Scientist: The target is a virulence factor domain-containing protein from a Chloroflexota bacterium: MTTYQMLTWHGIPTGVKAKDEHGEARQNLPIRFQAAVDAVATAVGHTETTAYLAGWQWSEPAERDGSAEEVARAVADELVAEYSPERIKALRHEIEQRLRVDADH

The starting binder is a nanobody, numbered sequentially along its chain: QVQLQESGGGLVQAGGSLRLSCAASGTTLRLSTVGWYRQAPGKERELVAGIFFRRLTVYADSVKGRFTISRDNAKNTVYLQMNSLKPEDTAVYYCAVAEDALSPPDEDDFYWGQGTQVTVSS

Predicted complex (target, then binder):
């Protein structure tokens, strides 16, 4: 039995961490996900350390059969499929609107 | 094995400048999250400036506009240019590297340098 968590920045996923009885495995998502985080953080001005770090969140732990490495990879693949480039673009817009209220003057 | 060597600290008068360097071996900084933390006596260690993953730079409000973090990938070295130094900048400054972390930096996942003392006198 393996537990896993997803890492997100304001809902943009960037990685998966999984643990089993033998240890921990991590799987980073493709670079386009971190690029989206960078773009939003820059656009909304969340480049001060406290504001930037506050955006990161680990999901509630969940369970799945498999080794830690197998589970981390499988969950990461599912996230990549779920978060198409179009969905990431829409998500970026949504986050920017929610966080950039002050910047719209 | 990742190793970090800081240099460039010292004693400086208020208003002065210092440039800290952190040379890395055993990892490629181009692909890493890197940062400078500081710890003043009696205080918790705090992130001062960071380069997250590729290009995103973040700064603590207390140093924004005065400090600049940069990375020279050819030399596998990260820098902290500190201008307009104030006595409250007095601290031990640490270089930190997180190879696999895309974020947030979990301090248990970091490789740390030994630290370099910066002392700013009035």

Where do they meet?

Colleague: The binder's CDR2 lies against the target's helical residues Ile31, Gln34, Asp38, Thr49 and Tyr52, and loop residue Thr47. CDR3 reaches target strand residues Leu7, Arg26, Asn28 and Trp56. All structures and binding changes here are computed, not measured.

Scientist: Do D100E and L102F, in CDR3, disrupt association?

Colleague: No, predicted association is unaffected. Phe102 adds target Gly15 and Arg26 to leucine's Asn28 contact, while Glu100 finds no steady partner. The starting design remains the parent sequence.

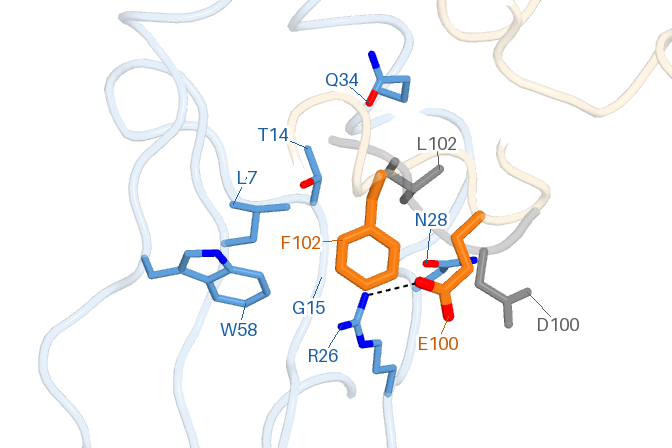
L102F and D100E near target Gly15, Arg26 and Asn28, with old side chains gray, new ones orange and target residues blue. Here and below, any dashes link polar atoms that lie close in one sampled model; only those that persist from model to model count as bonds in the text.

Scientist: Is the binder improved by F52R, in CDR2?

Colleague: It appears so; predicted binding strengthens. Phenylalanine only packed against target Tyr52. Arginine keeps that contact, hydrogen-bonds to target Gln34 and Tyr52, and forms a salt bridge with Asp38. Its long, positive side chain probably suits this polar, acidic patch. This mutant becomes the parent sequence.

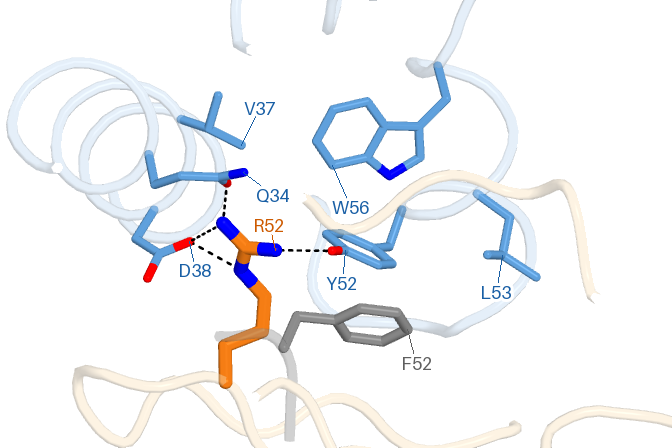
F52R with target Gln34, Asp38 and Tyr52.

Scientist: What consequence do D100E and L102F have on this background?

Colleague: None is predicted. Glu100 hydrogen-bonds to target Asn28, which aspartate only grazed, and Phe102 extends from Leu7 to Gly15, Asn28 and Trp58. More contact need not help, and neither substitution is kept.

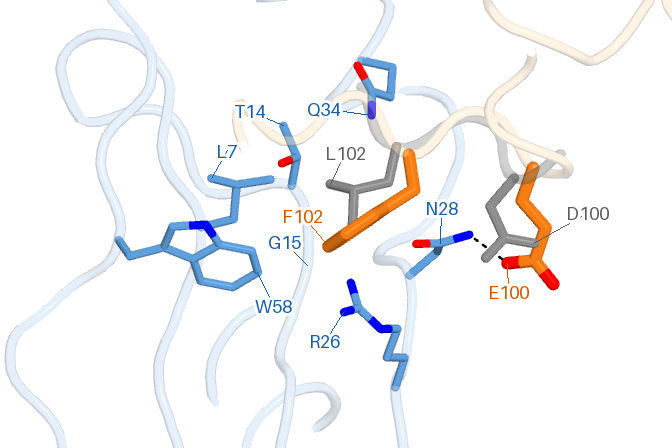
L102F and D100E with target Leu7, Asn28 and Trp58.

Scientist: Does D100R disrupt association?

Colleague: No, modelled association holds steady. Arginine gains a hydrogen bond to target Asn28 and packing on Leu7, but nears the positive Arg26, which may cancel the benefit. Asp100 stays.

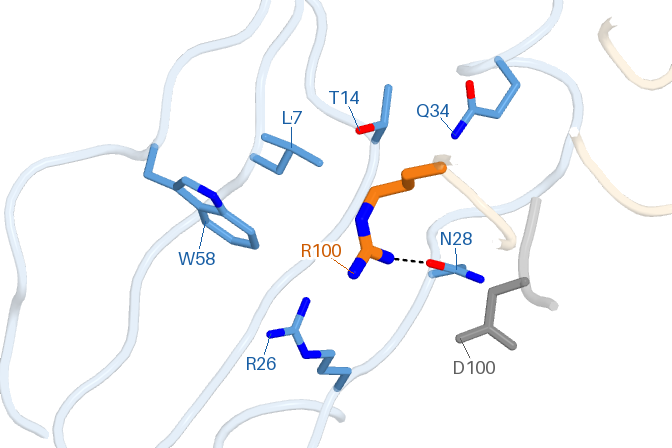
D100R with target Leu7, Arg26 and Asn28, the old binder overlaid on the new pose.

Scientist: Is the binder improved by R52Y with Y59T, both in CDR2?

Colleague: It appears not; predicted binding worsens. Tyrosine at 52 only packs on the target's Tyr52, giving up arginine's salt bridge and hydrogen bonds. Thr59 preserves the backbone hydrogen bonds to target Thr47 and Thr49, so losing arginine is the likelier cause. Both are dropped.

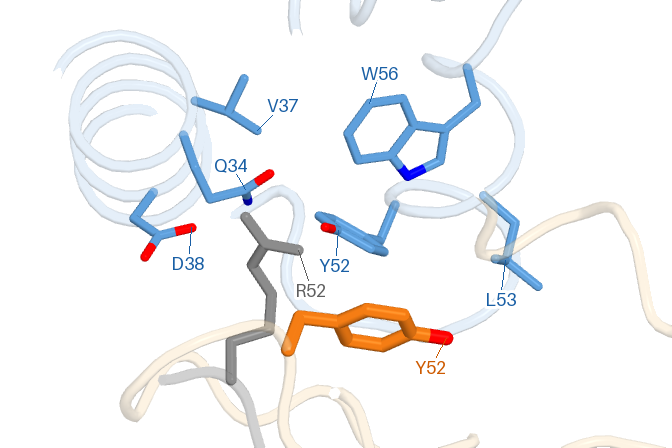
R52Y with target Gln34, Asp38 and Tyr52.

Scientist: What do A101L and D109L, in CDR3, do to binding?

Colleague: Nothing, by prediction. Position 101 loses its backbone hydrogen bond to target Gln34, and Leu109 packs on Arg26 without aspartate's salt bridge. Neither bond seems essential, but the parent sequence stands.

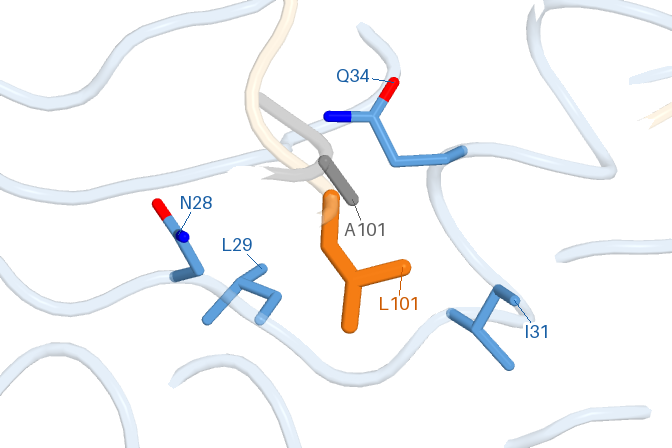
A101L with target Asn28, Ile31 and Gln34.

Scientist: Do R52S and L102V disrupt association?

Colleague: Yes, predicted association is severely disrupted. No reliable bound arrangement emerges, so new contacts cannot be read. Serine is too short and uncharged to replace arginine's bridge to target Asp38, a plausible cause, though the leucine that touched Leu7 changes too. Neither is kept.

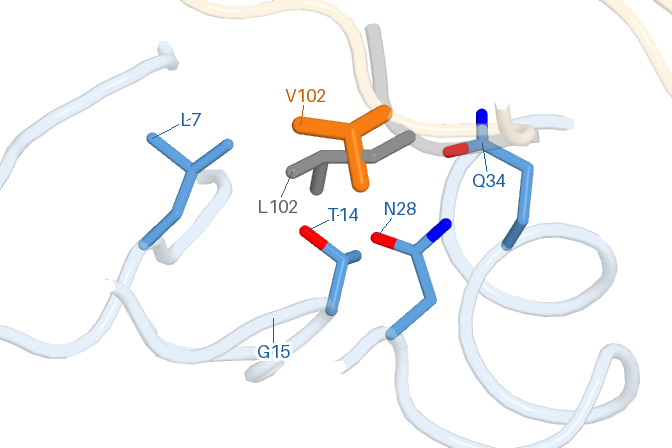
L102V with target Leu7, Gly15 and Asn28.

Scientist: Is the binder improved by F53I in CDR2 and P104F in CDR3?

Colleague: It appears not; the prediction hardly moves. Ile53 keeps target Ile31 but loses Gln34, while Phe104 packs on Tyr52 and Leu53, where proline had no steady contact. These may offset each other, and the parent sequence stays.

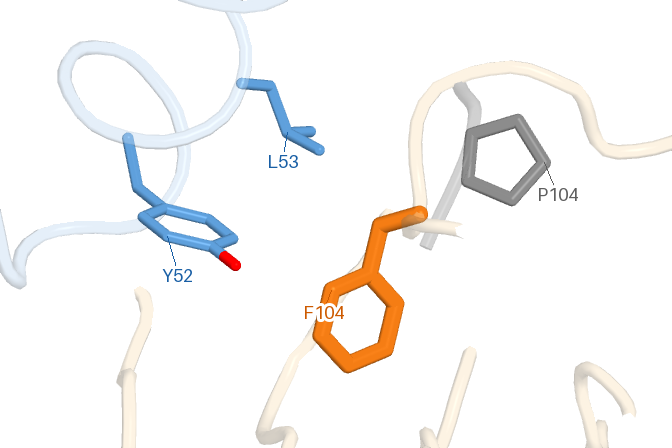
P104F with target Tyr52 and Leu53, the old binder overlaid on the new pose.

Scientist: What consequence do F53Y and T57S, in CDR2, have?

Colleague: Binding is predicted to weaken. Tyr53 keeps target Ile31 and loses Gln34, while Ser57, like threonine, only brushes Thr47. Ile53 lost the same contact without an overall penalty, so contacts alone don't explain this. Both are discarded.

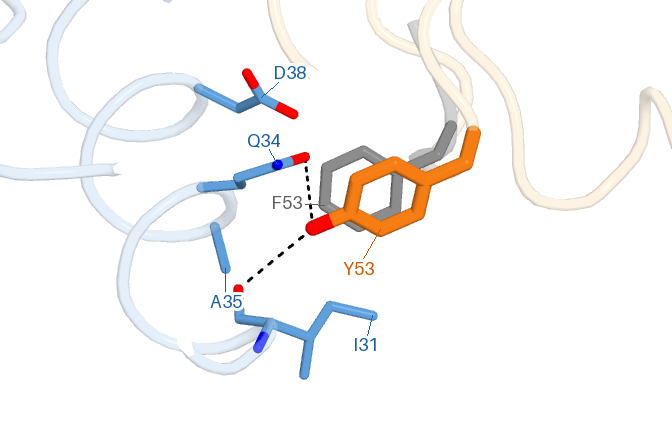
F53Y with target Ile31, Gln34 and Asp38.

Scientist: Does S103N, in CDR3, disrupt association?

Colleague: No, it is expected to be unaffected. Serine's backbone hydrogen bond to target Trp56 disappears and asparagine merely skims Leu7 and Arg26, suggesting that bond contributes little. Ser103 stays.

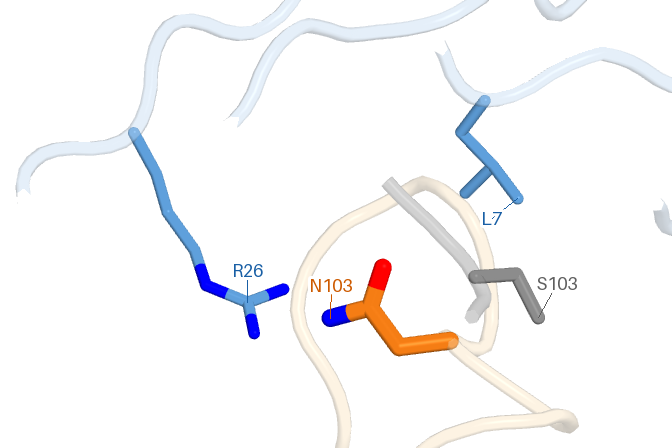
S103N with target Leu7 and Arg26, the old binder overlaid on the new pose.

Scientist: Is the binder improved by L56F in CDR2 with D109Y?

Colleague: It appears so; modelled binding is stronger. Leu56 touched only target Asp38, whereas phenylalanine also covers Ala41, Thr47 and Tyr52, plausibly filling space beside the helix. Tyr109 packs on Arg26 without the salt bridge, and binder Arg52 loses its hydrogen bond to Gln34. Neither substitution can take sole credit, and both enter the parent sequence.

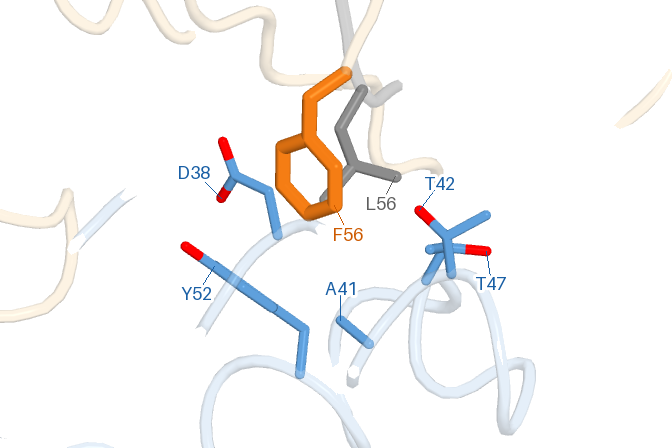
L56F with target Asp38, Ala41, Thr47 and Tyr52.

Scientist: What consequence does A101D have?

Colleague: None; computed binding is unchanged. Alanine lightly touched target Thr14, Asn28 and Gln34. Aspartate rests on Leu7 and Trp56, but binder Pro105 leaves Trp56, so the loop seems just to exchange contacts. Ala101 stays.

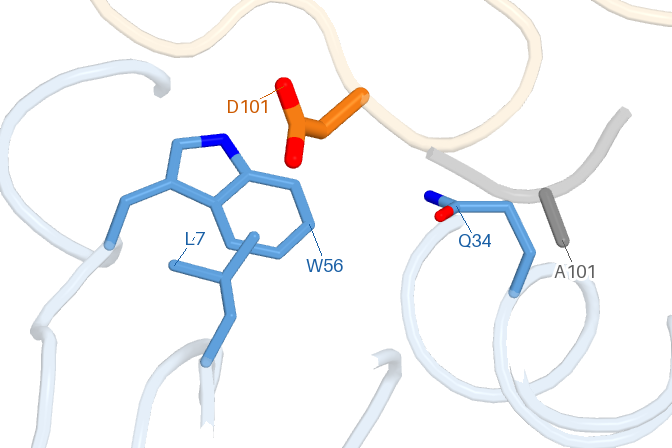
A101D with target Leu7, Gln34 and Trp56, the old binder overlaid on the new pose.

Scientist: Does A101D disrupt association when joined by V58I in CDR2?

Colleague: No, predicted association is similar. Ile58 covers the same target Thr47, Thr49 and Tyr52 as valine. Asp101 now hydrogen-bonds to Gln34 and Tyr52, perhaps only repaying the cost of shedding water. Neither is adopted.

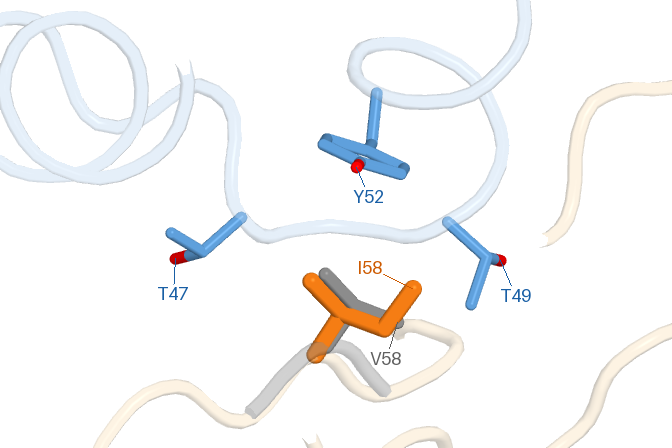
V58I with target Thr47, Thr49 and Tyr52.

Scientist: Is the binder improved by Y59F with L102F?

Colleague: It appears not; nothing changes in predicted binding. Phe59 retains the bonds to target Thr47 and Thr49, which use only backbone atoms. Phe102 packs on Leu7, Gly15 and Arg26, where leucine just grazed Asn28, again without benefit. The parent sequence stays.

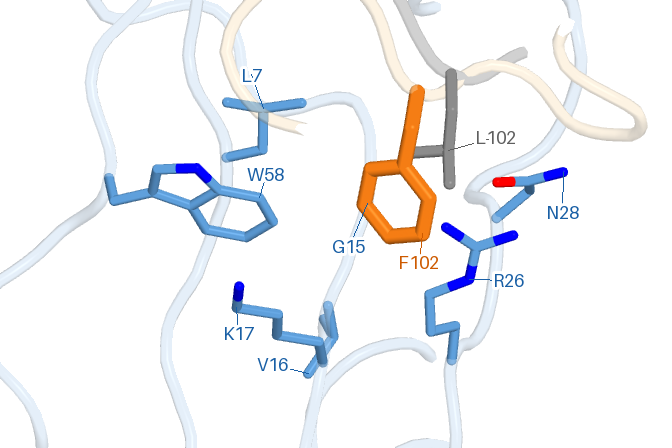
L102F with target Leu7, Gly15 and Arg26.

Scientist: What does S103G do to binding?

Colleague: No change is predicted. Glycine gives up most of serine's packing on target Trp56, but binder Ala101 moves against that ring, possibly compensating. Serine is retained.

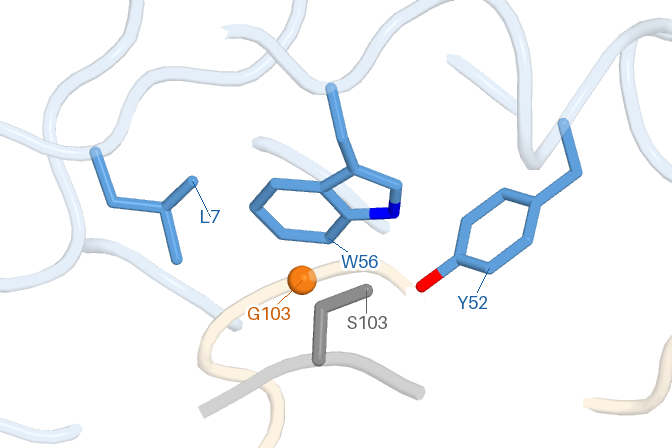
S103G with target Leu7, Tyr52 and Trp56.

Scientist: Do D100G and L102S disrupt association?

Colleague: No, association is predicted to be promoted. Both old residues only brushed target Asn28. Ser102 now hydrogen-bonds to it, while Gly100 has no steady contact. Binder Arg52 and the Ala101 backbone also regain hydrogen bonds to Gln34. Smaller residues may let the loop settle better, though their effects can't be separated. This becomes the parent sequence.

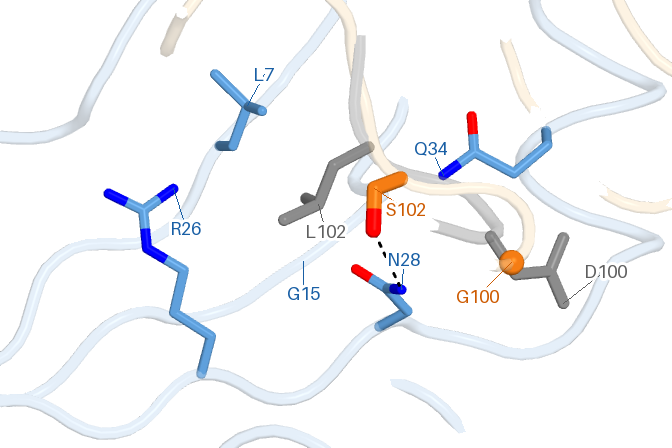
L102S and D100G with target Arg26, Asn28 and Gln34.

Scientist: Is the binder improved by R54T in CDR2 with A101D?

Colleague: It appears not; computed binding worsens. Thr54 hydrogen-bonds to target Asp38, where arginine only skimmed Ala35. However, Asp101 trades alanine's Gln34 bond and packing for contact with Asn28, and binder Ser103 leaves Leu7 and Trp56. A101D was tolerated earlier, so either the altered loop is less accommodating or removing a positive charge near Asp38 hurts. Neither is kept.

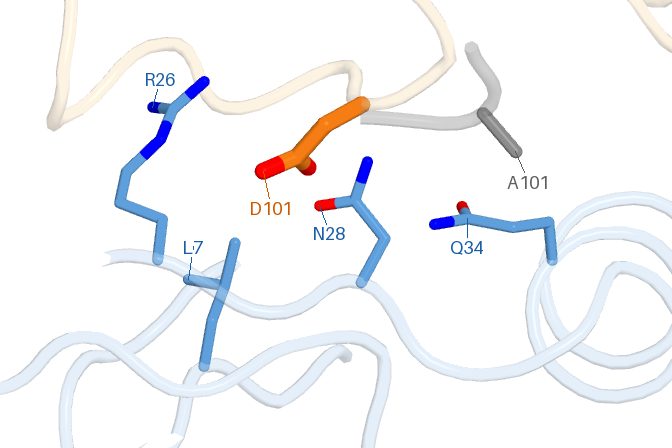
A101D with target Leu7, Asn28 and Gln34.

Scientist: Which design is best overall?

Colleague: The one carrying F52R, L56F, D100G, L102S and D109Y, with a confidently modelled interface and far better predicted binding than the start: QVQLQESGGGLVQAGGSLRLSCAASGTTLRLSTVGWYRQAPGKERELVAGIRFRRFTVYADSVKGRFTISRDNAKNTVYLQMNSLKPEDTAVYYCAVAEGASSPPDEDYFYWGQGTQVTVSS

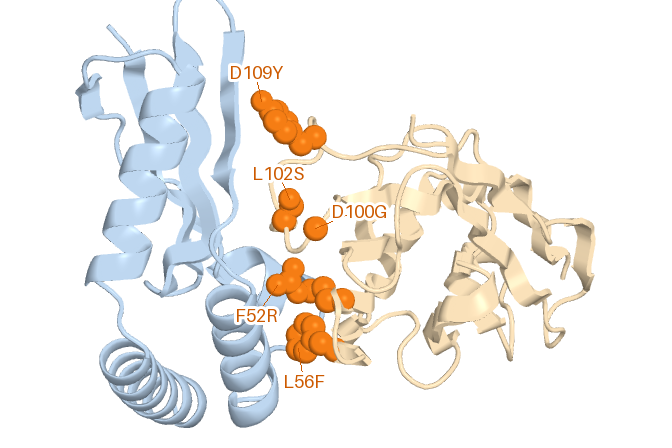
The final complex, target pale blue and binder pale orange, with side chains changed from the start as orange spheres.

Scientist: So what does this target want from a binder?

Colleague: Most clearly, the predictions favor arginine at binder position 52, pairing with target Asp38 and hydrogen-bonding to Gln34 and Tyr52. Around it they favor hydrophobic packing: Phe53 on target Ile31, Phe56 on Ala41 and Tyr52, and valine or isoleucine at 58 against Thr47 and Thr49. Position 59 contributes through its backbone.

In CDR3 they favor small residues at 100 to 102, with Ser102 bonding to target Asn28. In the final model, binder residues 103 to 105 cover Trp56, Asp106 forms salt bridges with Lys17 and Arg26, and Tyr109 packs on Arg26 and hydrogen-bonds to Glu24.

The predictions argue against replacing Arg52, and against the pairs F53Y with T57S and R54T with A101D. Bulkier CDR3 side chains often add contacts without improving predicted binding.